# A nanobody interface on the helices of a DUF47 family protein

A tryptophan, set among acidic side chains and a few leucines and alanines, is the landmark of a largely helical site on a DUF47 family protein from Mesorhizobium. This document compares variants of a nanobody (VHH) directed at that site. All structures and binding effects described here are computed, and none has been measured.

Target sequence: MTKKDSSAARTRAISAAVRRFPQFELAIYRLMDRSESFRDMCEELADAEFALSKVDEIRLELREPRRVEWEELVDRLVDEVGAVLNTDAVRKSATTPWPPR

Starting nanobody sequence: DVQLVESGGGLVQAGGSLRLSCAASGFTISDSRMYWGRQAPGKGREWVSDIYGGSGFKYYASSVKGRFTISRDNAKNTLYLQMNNLKPEDTALYYCVKFEYSEDDGYLLVWGQGTQVTVSS

Folding the sequences together gives this model.
Amino acid sequence: MTKKDSSAARTRAISAAVRRFPQFELAIYRLMDRSESFRDMCEELADAEFALSKVDEIRLELREPRRVEWEELVDRLVDEVGAVLNTDAVRKSATTPWPPR
Amino acid sequence: DVQLVESGGGLVQAGGSLRLSCAASGFTISDSRMYWGRQAPGKGREWVSDIYGGSGFKYYASSVKGRFTISRDNAKNTLYLQMNNLKPEDTALYYCVKFEYSEDDGYLLVWGQGTQVTVSS
Repeated sequence: MTKKDSSAARTRAISAAVRRFPQFELAIYRLMDRSESFRDMCEELADAEFALSKVDEIRLELREPRRVEWEELVDRLVDEVGAVLNTDAVRKSATTPWPPR
Repeated sequence: DVQLVESGGGLVQAGGSLRLSCAASGFTISDSRMYWGRQAPGKGREWVSDIYGGSGFKYYASSVKGRFTISRDNAKNTLYLQMNNLKPEDTALYYCVKFEYSEDDGYLLVWGQGTQVTVSS
């Protein structure tokens, strides 16, 4: 796998997470660098959203069942990513010292 | 070539335990995001637990958290679901599920045939 392919996957994963959680953009970048599990979650979210975006291109009779499957998975993955981001925010708030003054 | 074969279901009394197995072939389980789903009689399918391929991070539905444990044995290419403190509402057909890419169909979820778990009160 080339650096170009890895960079593209990272960009798609970040975009998927930021689209859903724009208020956590800085935390998303930080966690993408530091957490393999967070990278995995965001990549799966991006792949599931991509699959959902292509559902109208498959055979007509399969569209609605596949749409439902993908929507449920996307909802689950959004909940998982959100849980990590909220836990991180609470931890950072609790442990970040006030600036010296 | 992807095959998922669930086993280990059965009849158990409430409070009991079962371990489900999912033998996978045609791919390497450690490289894949794997899921357990279930379908109770007359109800839709429900996501129960998942494990991420690269990191091994595990997630659980709130209804089973603390009672169920997902795991895998990469040497045996097998996914497991340890179910403790079973309740009648856990009665369902349990499926092993894989996120898959096919050139013909694109991304899809591959479901096994399922293994029945019945919990008596």

Residues are numbered sequentially along each chain, without an antibody numbering scheme. Each variant is made from, and compared with, the parent sequence, meaning the best design up to that point.

## The starting interface

The binder's CDR3 covers the hydrophobic part of the site. Binder F99 lies against target D47, A48, W70 and L73, binder Y107 against target D47, F50, A51 and W70, and binder L109 against W70. In CDR1, Y35 touches target L73, while R33 rests on target E44 and L77 and forms a salt bridge with target E80.

CDR2 residues Y52, S55, F57 and Y59 together cover target E36, S37, D40, M41 and E80. Target R76 meets the binder's framework residue W47 and pairs with binder D50, which also sits close to the like charge of target E80.

## CDR2 and the edge of CDR3

The CDR3 substitution L108E lowers predicted affinity. The parent leucine only grazes target R66 and W70. A glutamate might in principle pair with the arginine, but it also brings a charge that is costly to remove from water near a hydrophobic surface. The variant cannot be placed reliably on the target, so the cause is unresolved, and L108 stays.

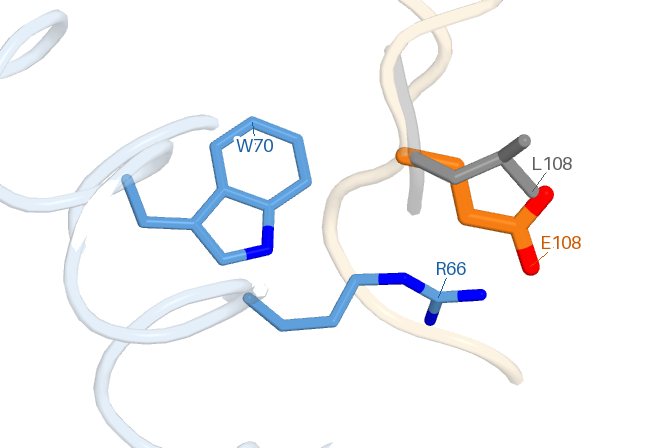
L108E is overlaid on the parent's pose beside target R66 and W70, with the old side chain in gray, the new one in orange and target residues in blue. The close-ups each come from a single predicted structure, whose polar contacts are dashed; some don't hold up in repeat predictions, and the text doesn't count them.

With S55Y in CDR2, predicted binding is weaker. The serine fits against target E36 and S37 and hydrogen bonds with target D40, in part through backbone atoms. Tyrosine also has a hydroxyl, but holds it much farther out on a bulky ring, which plausibly spoils this close fit. Its actual contacts are uncertain, and the parent sequence keeps serine.

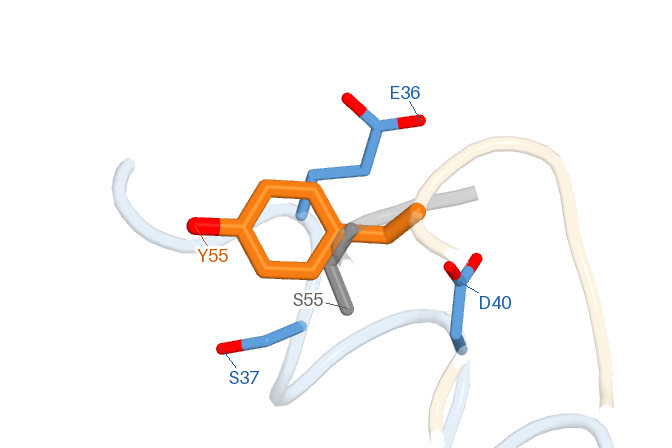
S55Y is shown with target E36, S37 and D40.

Combining Y52R in CDR2 with L108Y in CDR3 gives a predicted loss. Binder Y52 lays its ring on target D40 and M41 and hydrogen bonds to target E80, whereas L108 is marginal to target R66 and W70. Position 52 thus has more to lose, but without a dependable model of the complex this pair does not apportion the effect. Neither substitution is kept.

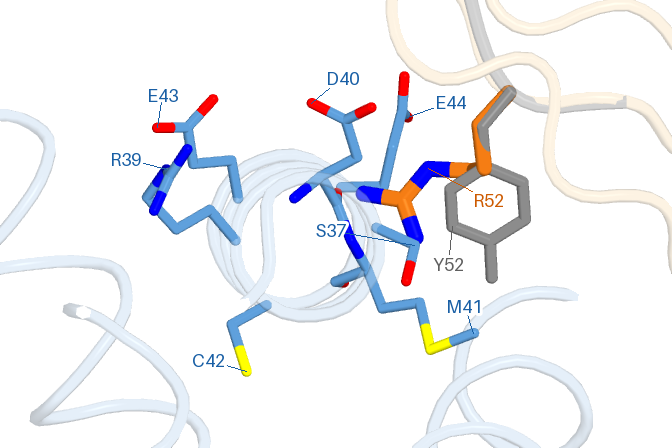
Y52R is superimposed on the parent's pose among target S37, R39, D40, M41, C42, E43 and E44.

## The aromatic positions and their neighbours

Predicted affinity is lower for the variant carrying R33L in CDR1 and Y52T in CDR2. Leucine could offer nonpolar contact where R33 meets target E44 and L77, but cannot reproduce the salt bridge to target E80. Threonine lacks the ring that covers target D40 and M41, and is probably too short to reach E80. No trustworthy arrangement emerges to show which change matters, and both are dropped.

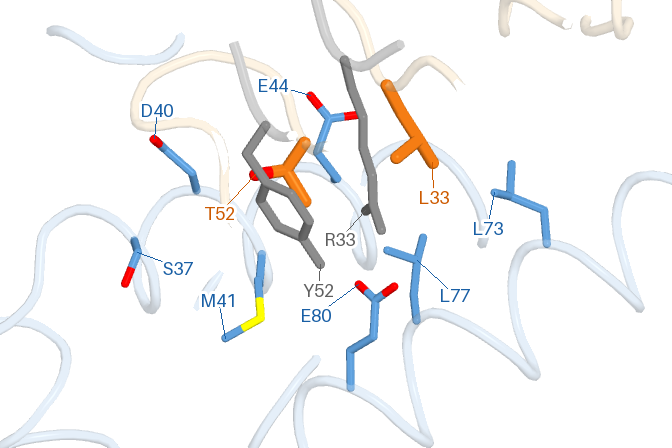
R33L and Y52T appear with target S37, D40, M41, E44, L73, L77 and E80.

Y35V in CDR1, together with Y52R, weakens predicted binding. The variant removes the aromatic rings that meet target L73 on one helix and target D40 and M41 on the other. Valine remains hydrophobic but is much shorter, so it may leave a gap beside L73. This reading rests on the parent alone, because the variant's placement is uncertain. Both tyrosines remain.

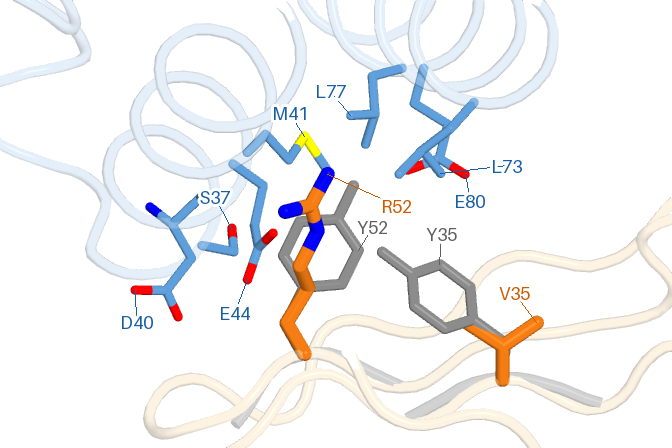
Y35V and Y52R are laid onto the parent's pose near target S37, D40, M41, E44, L73, L77 and E80.

Pairing S55Y with L108E also produces a predicted loss. The binder gives up the serine that bonds to target D40 and the leucine bordering target R66 and W70, and no well-defined complex results. Each substitution is unfavorable alone, and their combination shows no rescue, so the parent sequence stands.

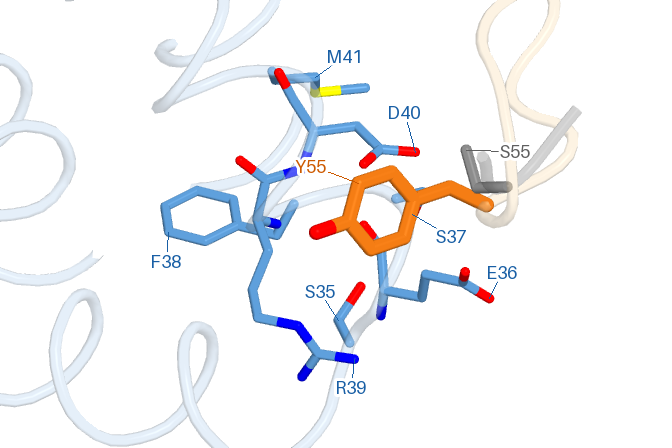
S55Y is overlaid on the parent's pose along target residues S35 to M41.

Y52R with the CDR3 substitution F99Y has lower predicted affinity than the parent sequence. Besides removing the Y52 ring from target D40 and M41, it adds a hydroxyl to a ring lodged among target D47, A48, W70 and L73. An enclosed hydroxyl is costly unless it finds a partner. The model is too uncertain to show whether it does, and F99Y is not assessed alone. The pair is set aside.

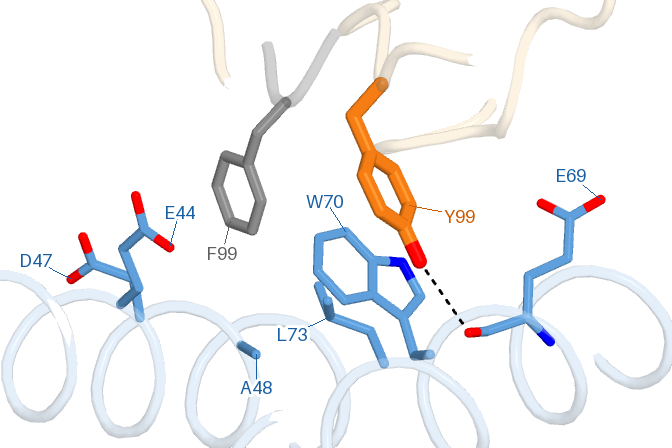
F99Y is shown among target E44, D47, A48, E69, W70 and L73.

A predicted loss follows G54H in CDR2. The glycine makes only glancing contact with target E36 and D40, and the histidine variant has no reliable pose, so contacts do not explain the result. Glycine permits backbone shapes that other residues adopt poorly, and the loop may rely on that freedom. G54 is retained.

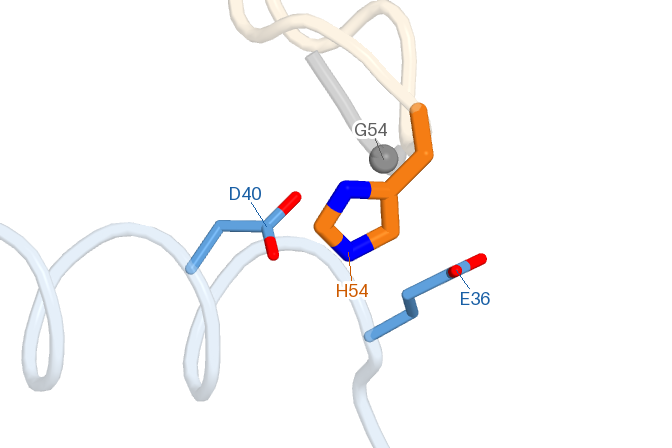
G54H appears beside target E36 and D40.

The CDR2 substitutions Y52W and Y59D together make predicted binding weaker. Both parent tyrosines engage target E80, Y52 through a hydrogen bond and Y59 through packing. Tryptophan is larger and lacks the hydroxyl, while aspartate would add negative charge near E80, already close to binder D50. Either could be responsible, and the variant's geometry is unresolved. Neither is carried forward.

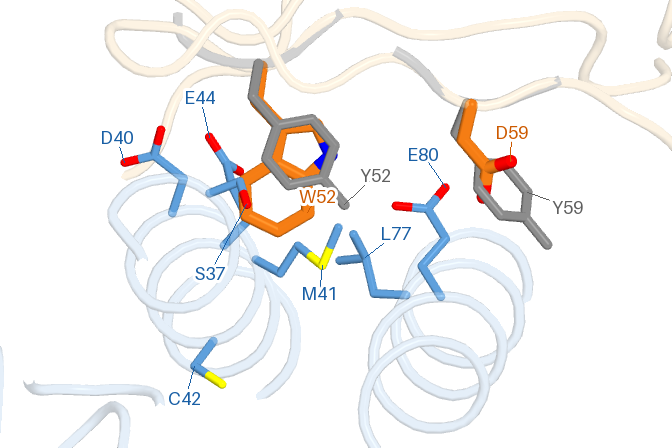
Y52W and Y59D are superimposed on the parent's pose with target S37, D40, M41, C42, E44, L77 and E80.

On its own, Y52R lowers predicted affinity. Arginine might seem suited to such acidic surroundings, yet the variant settles into no convincing position. The likely inference is that positive charge cannot replace a rigid ring that covers target D40 and M41 while presenting a hydroxyl to target E80. Y52 stays, and the earlier pairs containing Y52R therefore say little about their other substitutions.

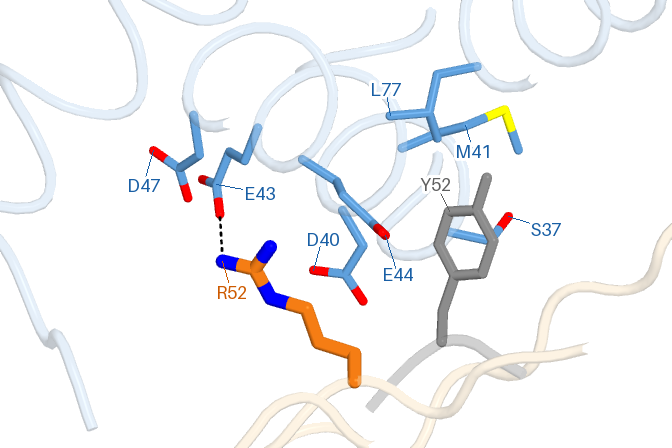
Y52R is shown with target S37, D40, M41, E43, E44, D47 and L77.

## CDR1 opposite target E44

R33S in CDR1 with D105E in CDR3 gives a large predicted gain. The arginine's packing on target E44 and L77 and its salt bridge to target E80 give way to a serine hydrogen bond with E44. Elsewhere, binder Y52 now reaches E44, and binder W47 touches target E72. Position 105 remains peripheral, with aspartate skimming target I58 and R66 and glutamate skimming only R66.

The contacts suggest that a small residue at position 33 lets its neighbours settle more closely, outweighing the lost salt bridge. However, the substitutions are not separated, so neither can take sole credit. Both enter the parent sequence.

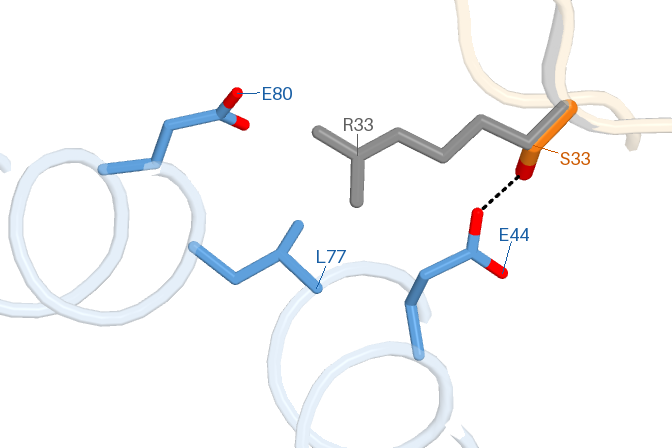
R33S is shown with target E44, L77 and E80.

Predicted affinity is far lower with Y35A in CDR1. In the new parent, Y35 hydrogen bonds to target E44 and leans on target L73, spanning the two helices. A methyl group is too short for that reach and cannot form the bond, which probably accounts for the size of the effect, although the variant itself cannot be positioned with confidence. Y35 is kept.

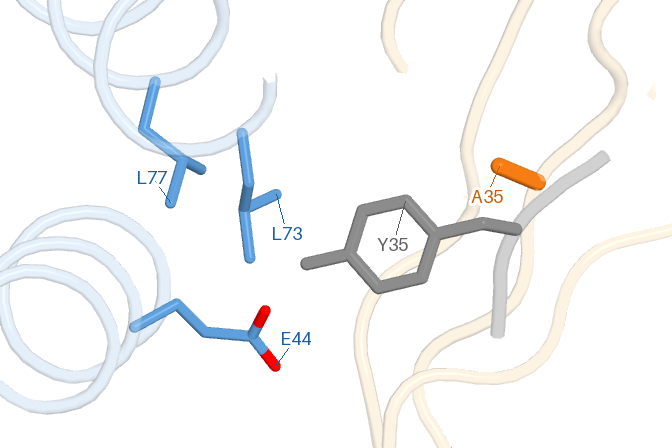
Y35A appears with target E44, L73 and L77.

## In and around the CDR1 and CDR2 loops

S32I in CDR1 and G54R in CDR2 together yield weaker predicted binding. Position 32 has no persistent target contact before or after. R54 replaces glycine's faint contact with salt bridges to target D40 and E43. Backbone hydrogen bonds also appear between binder E105 and target R66, and between binder Y107 and target R66 and W70.

Meanwhile, binder F99 loses its packing on target E44 and L73, and binder W47 leaves target E72. The new polar contacts apparently fail to compensate, though an effect of I32 on loop shape cannot be excluded. The parent sequence is unchanged.

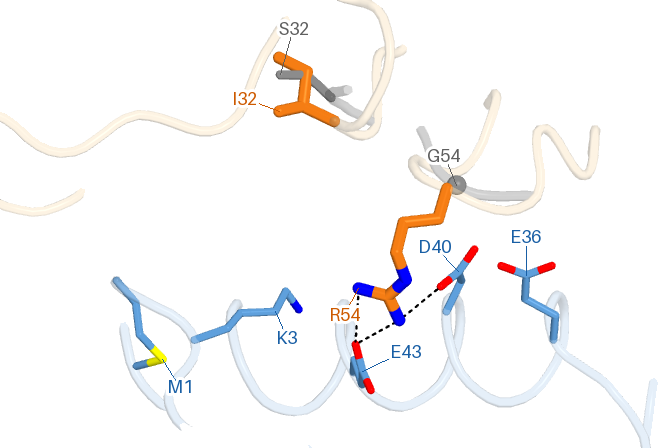
G54R and S32I are shown with target M1, K3, E36, D40 and E43.

The variant with D31S in CDR1 and L108Y in CDR3 shows a predicted loss. Neither residue at position 31 engages the target steadily, and Y108 brushes target R66 and W70 as lightly as leucine does. The differences lie elsewhere, as hydrogen bonds from binder S33 to target E44 and from binder Y107 to target D47 disappear. This suggests an indirect shift of the loops, attributable to neither substitution alone, and both are discarded.

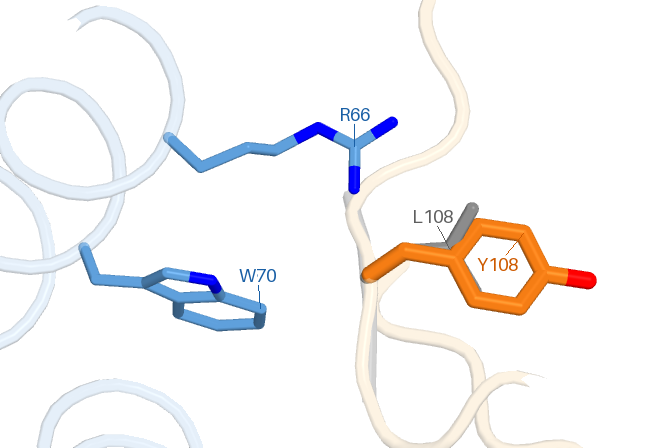
L108Y appears beside target R66 and W70.

Predicted affinity is higher with S33T in CDR1. The serine's hydrogen bond to target E44 is replaced by threonine packing against the same residue. Binder F99 gains target A51 and loses E44, while binder Y107 loses both its hydrogen bond and its packing with target D47. Threonine's extra methyl group may fill space that serine leaves open, without the bulk of arginine, so fit appears to matter more here than these particular hydrogen bonds. T33 joins the parent sequence.

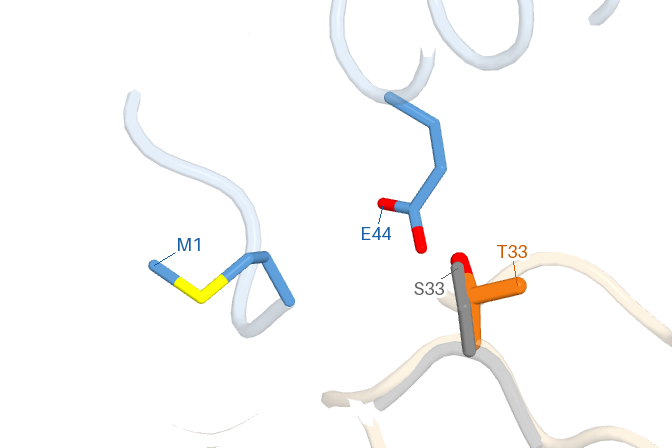
S33T is shown with target M1 and E44.

G53N in CDR2 weakens predicted binding. Glycine and asparagine alike scarcely reach target D40, so the added side chain gains nothing evident, and binder F99 loses contact with target M1 and A51. The local contacts do not explain this, though a change in loop shape could alter how the whole binder sits. G53 remains.

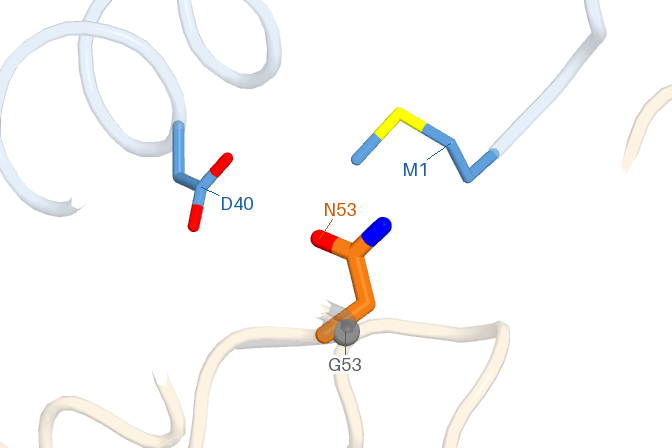
G53N appears with target M1 and D40.

## The interface as a whole

The best design overall differs from the start by R33T and D105E. Its predicted binding is much stronger than that of the starting nanobody, and its interface is modelled with confidence.

Final nanobody sequence: DVQLVESGGGLVQAGGSLRLSCAASGFTISDSTMYWGRQAPGKGREWVSDIYGGSGFKYYASSVKGRFTISRDNAKNTLYLQMNNLKPEDTALYYCVKFEYSEDEGYLLVWGQGTQVTVSS

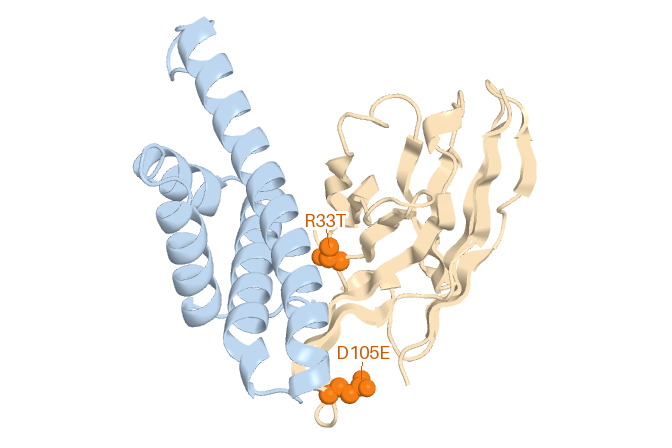
The final complex is shown with the target in pale blue, the binder in pale orange and the R33T and D105E side chains as orange spheres.

The predictions favor a binder that covers both helices with aromatic side chains. Binder F99, Y107 and L109 surround target W70, with the rings extending to target A51 and M1. Tyrosine suits binder positions 35 and 52, where each ring meets a hydrophobic target residue (L73 or M41) and each tyrosine hydrogen bonds to a target glutamate (E44 or E80). Binder W47, F57 and Y59 extend the packing, while binder R45 and D50 form salt bridges with target E69 and R76, respectively, although none of these is varied alone.

Between the rings, the predictions favor small binder residues: threonine at position 33 against target E44, serine at 55 against target D40, and glycine at 53 and 54. E105 is compatible with this interface, but its own contribution is unknown. They disfavor truncating Y35, enlarging positions 53 to 55, and placing glutamate at 108. Although the site is acidic, no variant that adds arginine improves predicted affinity, so close packing with well-placed hydroxyl groups appears a better guide than opposite charge alone.